User: This site mixes charge with grease. The target is an amino-acid N-acetyltransferase from Chitinimonas taiwanensis, possibly just one domain of it. Its surface here offers a positive charge at Arg10, negative charges at Asp20 and Glu42, and polar Gln13 and Gln14. Between them lie nonpolar Leu15, Ala17, Ala18 and Val44 and the aromatic rings of Tyr23 and Tyr67. A binder has to answer the charges and still cover the nonpolar ground. These are the two chains, each numbered from its first residue.
Target sequence: MHIEPISDLRAAQQLLAAMDLPYADLATLPDLTLVGMHSAGELVAMAGIEGHAQIGLLRSLAVAPAYRQQGLASQLIAHLEQLARQQGRHTLYLLTTSAEAFFVRHGYQAIAREAAPPALRQTSQFSTLCPASARILSKPLT
Starting binder, 83 residues: DRNTPEYAREIKAWARGKGIPVRYLAAVNSVVFEPASKEELGEVIRTVLRIARKHGLGSPEKIRVVMDVDGKDIWVVFKFRPN

Predicted complex (target, then binder):
Amino acid sequence: MHIEPISDLRAAQQLLAAMDLPYADLATLPDLTLVGMHSAGELVAMAGIEGHAQIGLLRSLAVAPAYRQQGLASQLIAHLEQLARQQGRHTLYLLTTSAEAFFVRHGYQAIAREAAPPALRQTSQFSTLCPASARILSKPLT
Amino acid sequence: DRNTPEYAREIKAWARGKGIPVRYLAAVNSVVFEPASKEELGEVIRTVLRIARKHGLGSPEKIRVVMDVDGKDIWVVFKFRPN
């Protein structure tokens, strides 16, 4: 299954909505990279980077239930890390309530909320879309 | 076709006859519409629920309506339980 850029923002929003994940702010982001995987012409897995100069916020990681347990999430994360390096980003961050162990296996580490860069604390993900109980993880890309 | 369940095929046929954009998302067993108006949205909701009941499905797991300012950019997601 091939990873490619997502050009159809509405299809991405519809998949996220169907999976009960945040989607409403995607159209407003000036520096957003979205990649996805298709099966029979349907978007079935996706992930993105919300860019903030030399750092990125990994977000919108979704794998449709029928496609889970096939390593697709790991492939998307590895692809985005490579893209982030090519974009000149030195660190990726993310928020998660349920997937900390998965990201730790991929080299991410938990950080205190106050240790997150100010630019990220002002984002919709940090301020409104994720619960206060969400864990904040980071990974240096250098 | 082979990956589209009967209820979704009937919904798509109805939408095509009405000229309402519709998409079936097989991977999440969901139907998505883009009605042109609130009136059309109401007709979509009634029709989808009727067709789903005809085919023995329960209520959708979720119905999510997204509507922009002025109600001119509308879309709705009907998520059914996985098969």

Advisor: One caution applies throughout: the structures and the verdicts alike are a prediction model's reading of the interface, not laboratory measurements. The starting design is the first running best.

User: Take binder Ala27, in a loop. Its backbone hydrogen-bonds to target Glu42, and its small side chain packs against Val44 and Tyr67. What does the substitution A27Y do?

Advisor: It is computed to be unfavorable, by a plain margin, so the running best keeps Ala27. The model finds no placement it trusts for the variant, so no new contacts can be read. Size is the likely problem: tyrosine is far bulkier than the alanine that fits here.

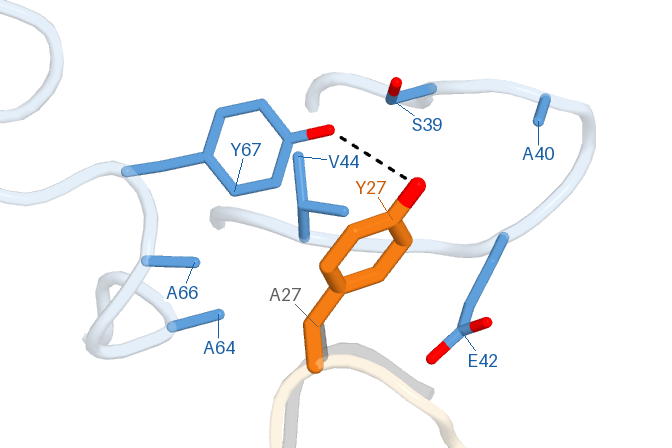
A27Y in close-up, with the old alanine in gray, the new tyrosine in orange, and target residues including Glu42, Val44 and Tyr67 in blue. Dashes in these pictures mark polar contacts in a single prediction; the description keeps to bonds found in a majority of the models.

User: The next round returns to the same alanine, with the same contacts to Glu42, Val44 and Tyr67, and makes it acidic: A27D.

Advisor: This one is strongly disfavored by the calculation, and Ala27 stays. Again the binder has no reliable predicted position. Aspartate is not large, so charge is the better suspect: it would put a negative group beside Glu42, which is negative too.

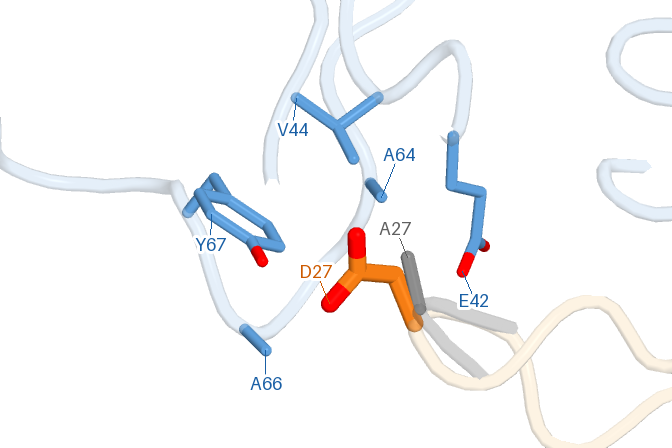
A27D laid onto the earlier design's pose, near target residues Glu42, Val44 and Tyr67.

User: Now Lys79, on the binder's fourth strand. Its side chain hydrogen-bonds to the backbone of target Ala18 and also lies against that residue. The substitution is K79Y.

Advisor: K79Y is expected to hurt, and by a lot; the running best is unchanged. The model cannot settle the variant against the target. Tyrosine swaps a long, flexible, charged chain for a rigid aromatic one, which probably cannot replace the lysine's contact with Ala18.

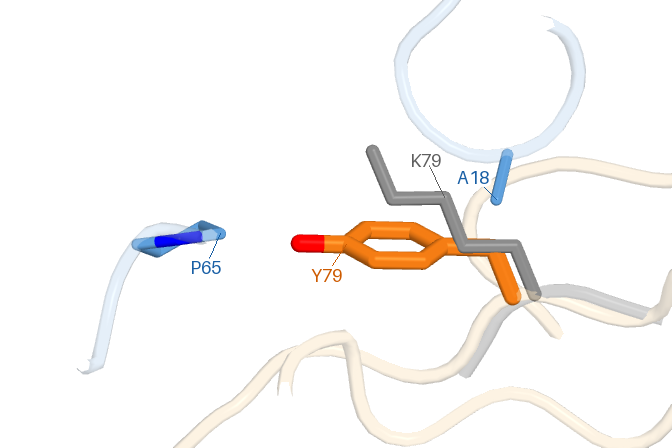
K79Y in close-up, with target residues Ala18 and Pro65.

User: What about Ala36, a loop residue with no steady contact to the target? The substitution is A36S.

Advisor: The calculation sees essentially no difference, and the running best stays as it was. Serine at 36 has no lasting target contact either. A small residue replaces another small one away from the interface, so a neutral result is unsurprising.

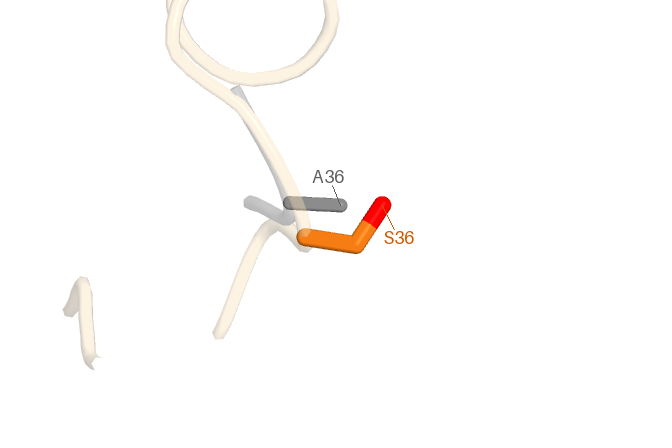
A36S in close-up, where no target residue is close enough to be drawn.

User: Val66 sits on the third strand and packs against the ring of target Tyr23. The round tries V66S.

Advisor: V66S is computed to be about neutral, and the valine is kept. Ser66 hydrogen-bonds to Tyr23 in place of the packing. Elsewhere, binder Arg64 shifts its packing from Tyr23 to Asp20, and Lys79 loses its hydrogen bond to Ala18. Tyr23 has both a ring and a hydroxyl, so it can plausibly accommodate either a nonpolar or a small polar neighbor.

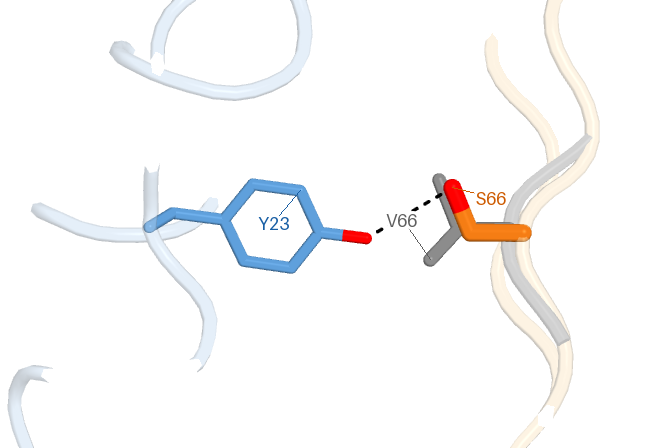
V66S in the new pose with the old binder laid over it, beside target Tyr23.

User: Glu34, in a loop, forms a salt bridge with target Arg10. What follows from E34S?

Advisor: The verdict barely moves, so Glu34 remains in the running best. Ser34 makes no steady contact with the target, and the salt bridge is gone. On paper that is a loss, and the contacts don't show what offsets it. At least serine is small and uncharged, so it brings nothing that should clash with Arg10.

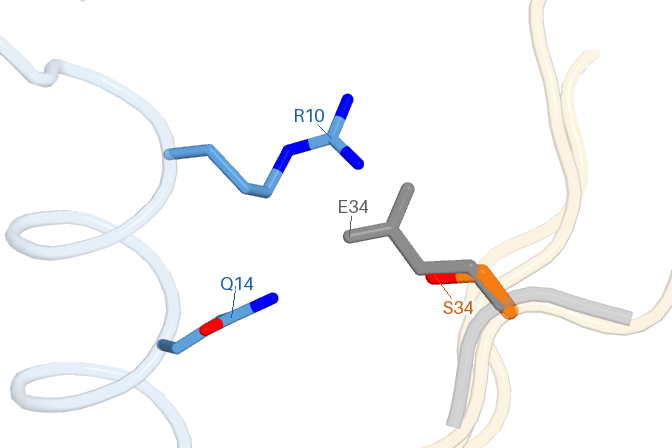
E34S in close-up, with target residues Arg10 and Gln14.

User: On the first strand, Leu25 packs against target Gln14. The substitution is L25Y.

Advisor: L25Y is strongly disfavored by the calculation, and the leucine stays. The predicted complex loses its definition, leaving no new contacts to describe. Tyrosine is larger than leucine and carries a polar hydroxyl; either feature may suit this spot poorly.

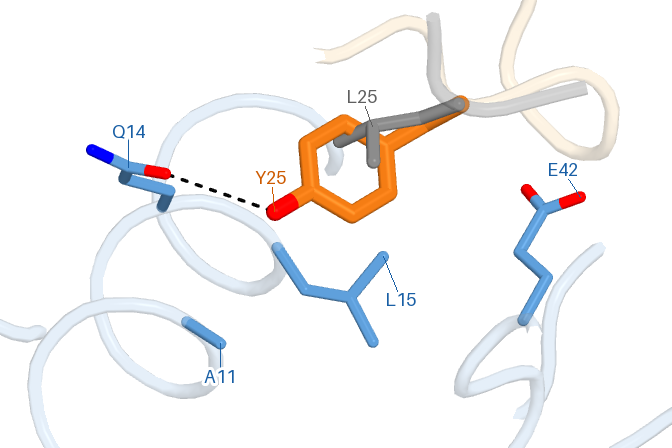
L25Y in close-up, with target residues including Gln14, Leu15 and Glu42.

User: Ala26, in the loop just after that strand, hydrogen-bonds to target Glu42 through its backbone. The round makes it a proline: A26P.

Advisor: Made alone, A26P is expected to hurt, plainly though not drastically. The running best keeps Ala26. The model offers no dependable pose. Proline lacks the backbone N–H that other residues have and is stiffer, so it may disturb a loop that meets Glu42 through its backbone.

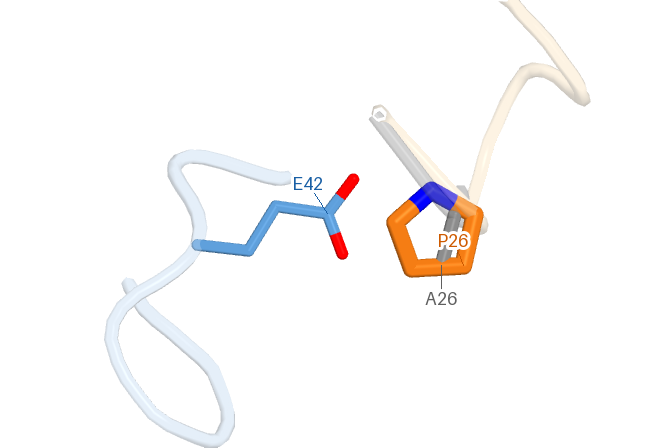
A26P in close-up, with target Glu42.

User: Val32, on the second strand, packs against target Gln14. Its replacement is longer: V32M.

Advisor: The effect is computed to be unfavorable, and large. Val32 stays, and the variant has no trustworthy placement. Methionine is also nonpolar, so lost greasiness is not the issue; its extra length may be, though the contacts can't confirm that.

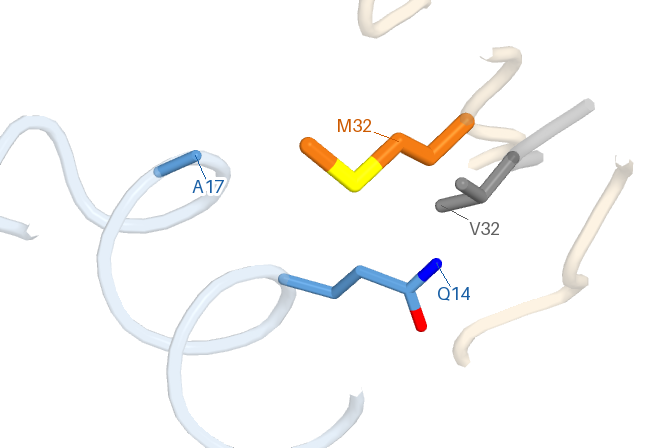
V32M in close-up, with target residues Gln14 and Ala17.

User: This round pairs two substitutions, A26P and A27S. In the running best, both alanines hydrogen-bond to Glu42 through their backbones, and Ala27 also packs on Val44 and Tyr67.

Advisor: Together they are favored by the calculation, by a plain margin, and the pair becomes the new running best. Pro26 now packs on Glu42. Ser27 keeps the backbone hydrogen bond to Glu42, adds one from its side chain, and still packs on Tyr67. A small polar residue suits an acidic neighbor, which fits the failures of bulky tyrosine and acidic aspartate at 27. Since A26P alone is unfavorable, the serine probably matters, but A27S is never tested by itself, so the gain belongs to the pair.

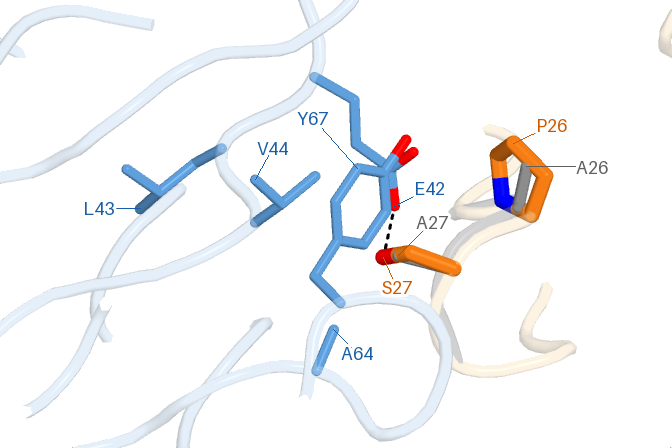
A26P and A27S in close-up, with target residues including Glu42, Val44 and Tyr67.

User: From that design, another pair: L25D and W75R. Leu25 now only grazes target Glu42, while Trp75, on the fourth strand, packs broadly over Arg10, Gln13, Gln14, Ala17 and Tyr23.

Advisor: The pair is expected to hurt badly, and the running best keeps both residues. No confident arrangement of the complex survives. Both changes look awkward on charge: an aspartate near Glu42, and an arginine near Arg10 where a broad aromatic surface had been. The round cannot say which does more harm.

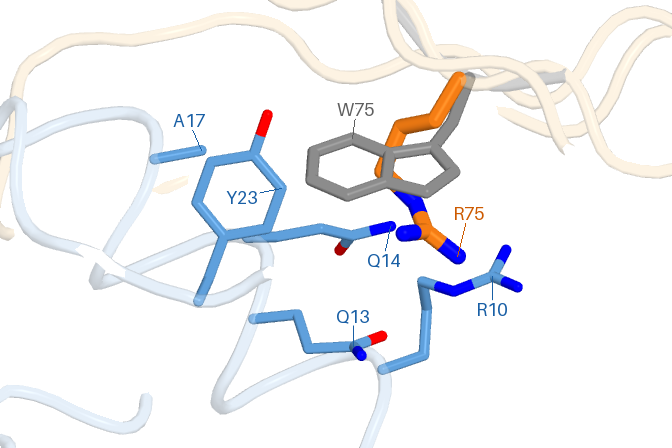
W75R laid onto the earlier design's pose, with target residues including Arg10, Gln14 and Tyr23.

User: Back to Glu34, which in the running best has a salt bridge to Arg10 and a hydrogen bond to Gln14. The substitution is E34Y.

Advisor: E34Y is computed to be strongly unfavorable, so the glutamate stays. The model cannot place the variant with confidence. Losing the negative charge is not a sufficient reason, because serine loses it too and comes out neutral in the starting design. Tyrosine's bulk is the likelier fault.

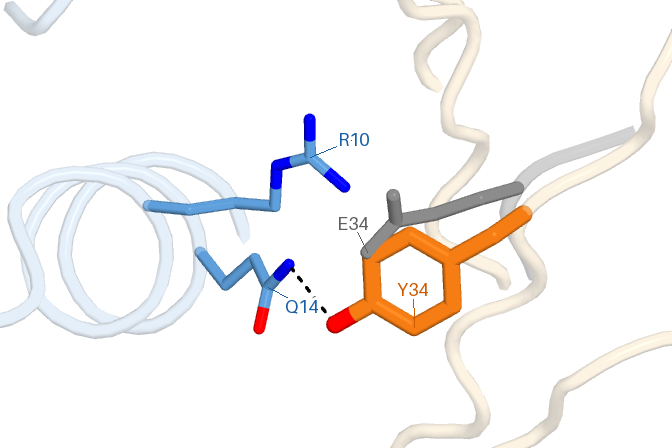
E34Y in close-up, with target residues Arg10 and Gln14.

User: Next come R23N and L25F together, both on the first strand. Arg23 forms a salt bridge with target Asp8 and a hydrogen bond with Gln14; Leu25 lightly touches Glu42.

Advisor: The combination is disfavored by the calculation, by a plain margin, and the running best is unchanged. Here the new contacts are readable. Asn23 keeps the hydrogen bond to Gln14 but, being uncharged, not the salt bridge to Asp8. Phe25 packs on Gln14 and Leu15. Meanwhile Val28 loses its packing on Ala18, Arg64 on Tyr23, and Trp75 on Arg10. The local gain at 25 may cost more elsewhere, but the two changes can't be separated.

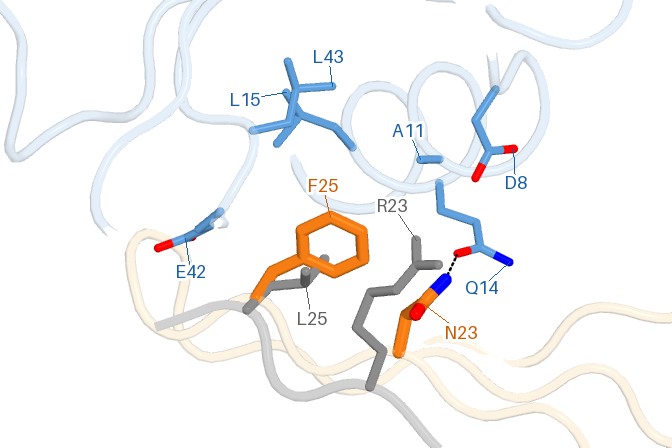
R23N and L25F in close-up, with target residues including Asp8, Gln14, Leu15 and Glu42.

User: Glu34 once more, with its bonds to Arg10 and Gln14. This time the charge is reversed: E34K.

Advisor: A large penalty is predicted: E34K is expected to hurt, and Glu34 stays. The pose is no longer well defined. Lysine would set a positive charge against positive Arg10, so repulsion is the simplest explanation.

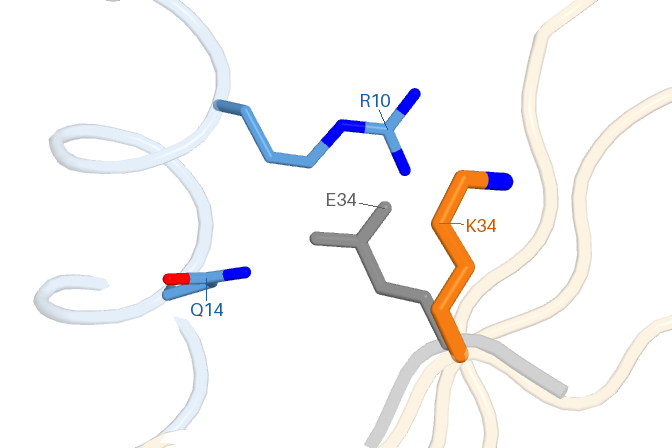
E34K in close-up, with target residues Arg10 and Gln14.

User: Asp73, on the fourth strand, also forms a salt bridge with Arg10. What does D73I do?

Advisor: D73I is strongly disfavored by the calculation, leaving the running best as it was. The model commits to no pose. Isoleucine is nonpolar and cannot pair with Arg10's charge, which is probably what counts here.

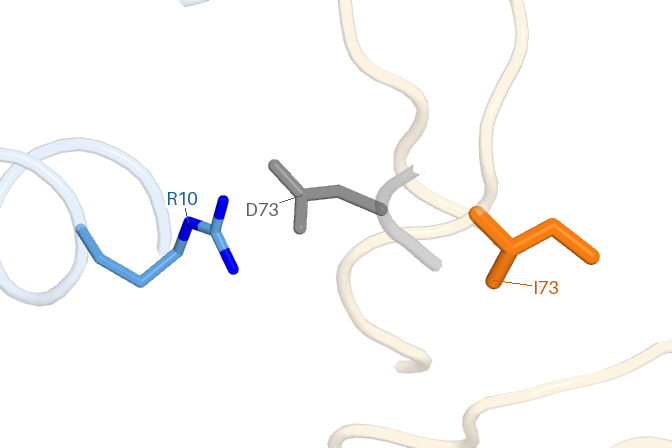
D73I laid onto the earlier design's pose, with target Arg10.

User: On the other side of the charge balance, Lys62 in a loop packs on target Asp20 and forms a salt bridge with it. The substitution is K62E.

Advisor: This reversal is computed to be unfavorable by a wide margin, and Lys62 is retained. There is no confident placement to inspect. Glutamate would turn an attraction to Asp20 into a repulsion, the likely reason.

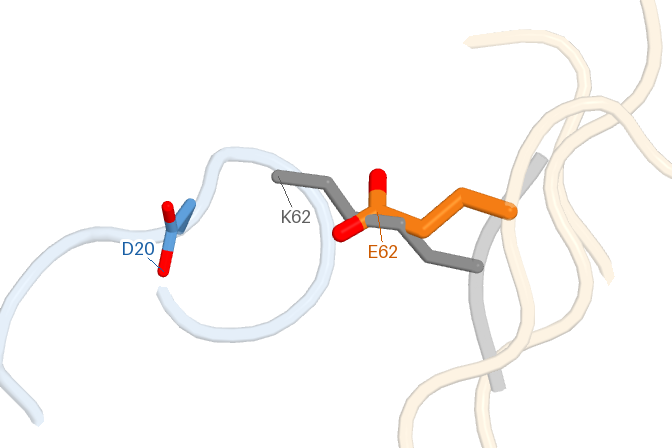
K62E in close-up, with target Asp20.

User: Arg64, on the third strand, forms a salt bridge with the same Asp20 and packs on Tyr23. The round replaces it with a nonpolar residue: R64L.

Advisor: R64L is expected to help, by a plain margin, and it joins A26P and A27S in the new running best. Leu64 gives up the salt bridge but still packs on Tyr23. A nonpolar side chain suits that aromatic ring, and here this seems to outweigh the lost charge pair.

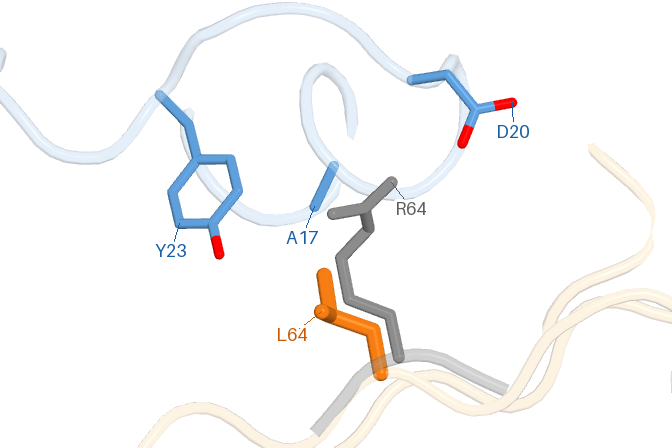
R64L in close-up, with target residues Ala17, Asp20 and Tyr23.

User: Asp68, further along the third strand, has no steady contact with the target. The substitution is D68F.

Advisor: It is favored by the calculation, again plainly, and is carried forward. Phe68 only brushes Tyr23. Around it, Leu25 packs on Glu42, Glu34 packs on Arg10, and Leu64 moves its packing from Tyr23 to Asp20, while the salt bridges from Arg23 to Asp8 and from Lys62 to Asp20 disappear. An aromatic residue near Tyr23 is reasonable, but these mixed contacts don't really explain the gain.

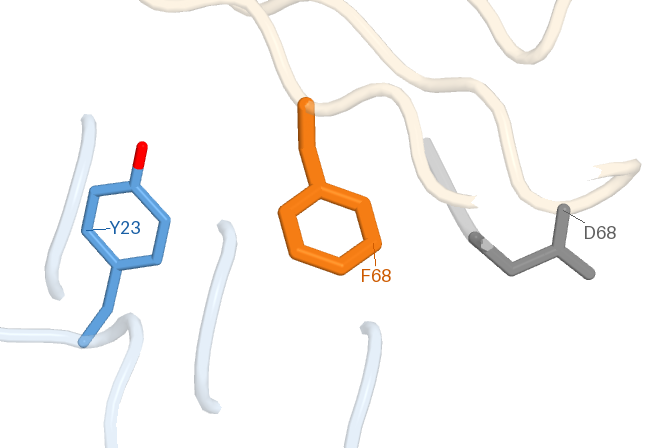
D68F in the new pose with the old binder laid over it, beside target Tyr23.

User: Which design stands at the end?

Advisor: The last running best is the overall best: the start plus A26P, A27S, R64L and D68F. It is computed to be far better than the starting design, with a confident predicted interface.
Final binder: DRNTPEYAREIKAWARGKGIPVRYLPSVNSVVFEPASKEELGEVIRTVLRIARKHGLGSPEKILVVMFVDGKDIWVVFKFRPN

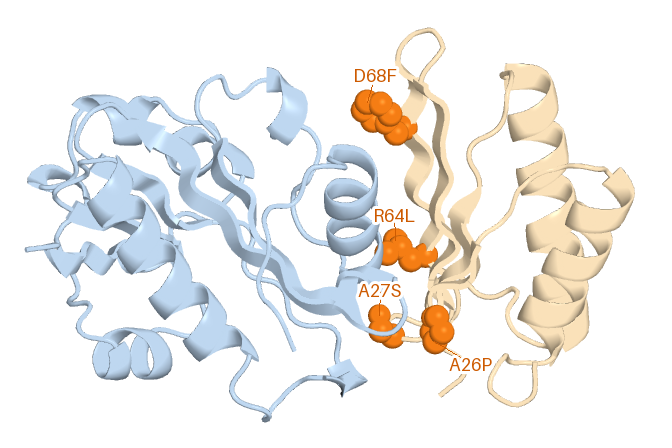
The whole final complex, with the target in pale blue, the binder in pale orange, and the side chains that differ from the start as orange spheres.

User: What, then, does this target want from a binder?

Advisor: Around Arg10, the predictions favor negative charge. Asp73 holds a salt bridge there, and isoleucine in its place is strongly disfavored. Glu34 does the same; serine is tolerated at 34 in the starting design, but bulky tyrosine and positive lysine are not.

Near Glu42, they favor something small and polar at 27, such as serine, and disfavor an acid or a large ring. Proline at 26 is favorable only alongside that serine. Leucine is the best residue seen at 25: tyrosine fails alone, while phenylalanine and aspartate fail only in pairs, so their own effects remain uncertain.

Across the middle, Trp75 covers Arg10, Gln13, Gln14, Ala17 and Tyr23. A broad aromatic looks valuable, though its replacement is tested only together with L25D. Val32 should stay compact against Gln14, and Lys79 should keep its reach to the backbone of Ala18.

By Tyr23 and Asp20, the predictions favor leucine at 64 and phenylalanine at 68, while 66 accepts valine or serine. An acid at 62 is disfavored facing Asp20, yet the final design no longer shows the Lys62 salt bridge, so avoiding repulsion may matter more there than keeping that bond. The broader lesson is to match charge where the target is charged, keep side chains small where space looks tight, and not assume that every salt bridge is worth its place.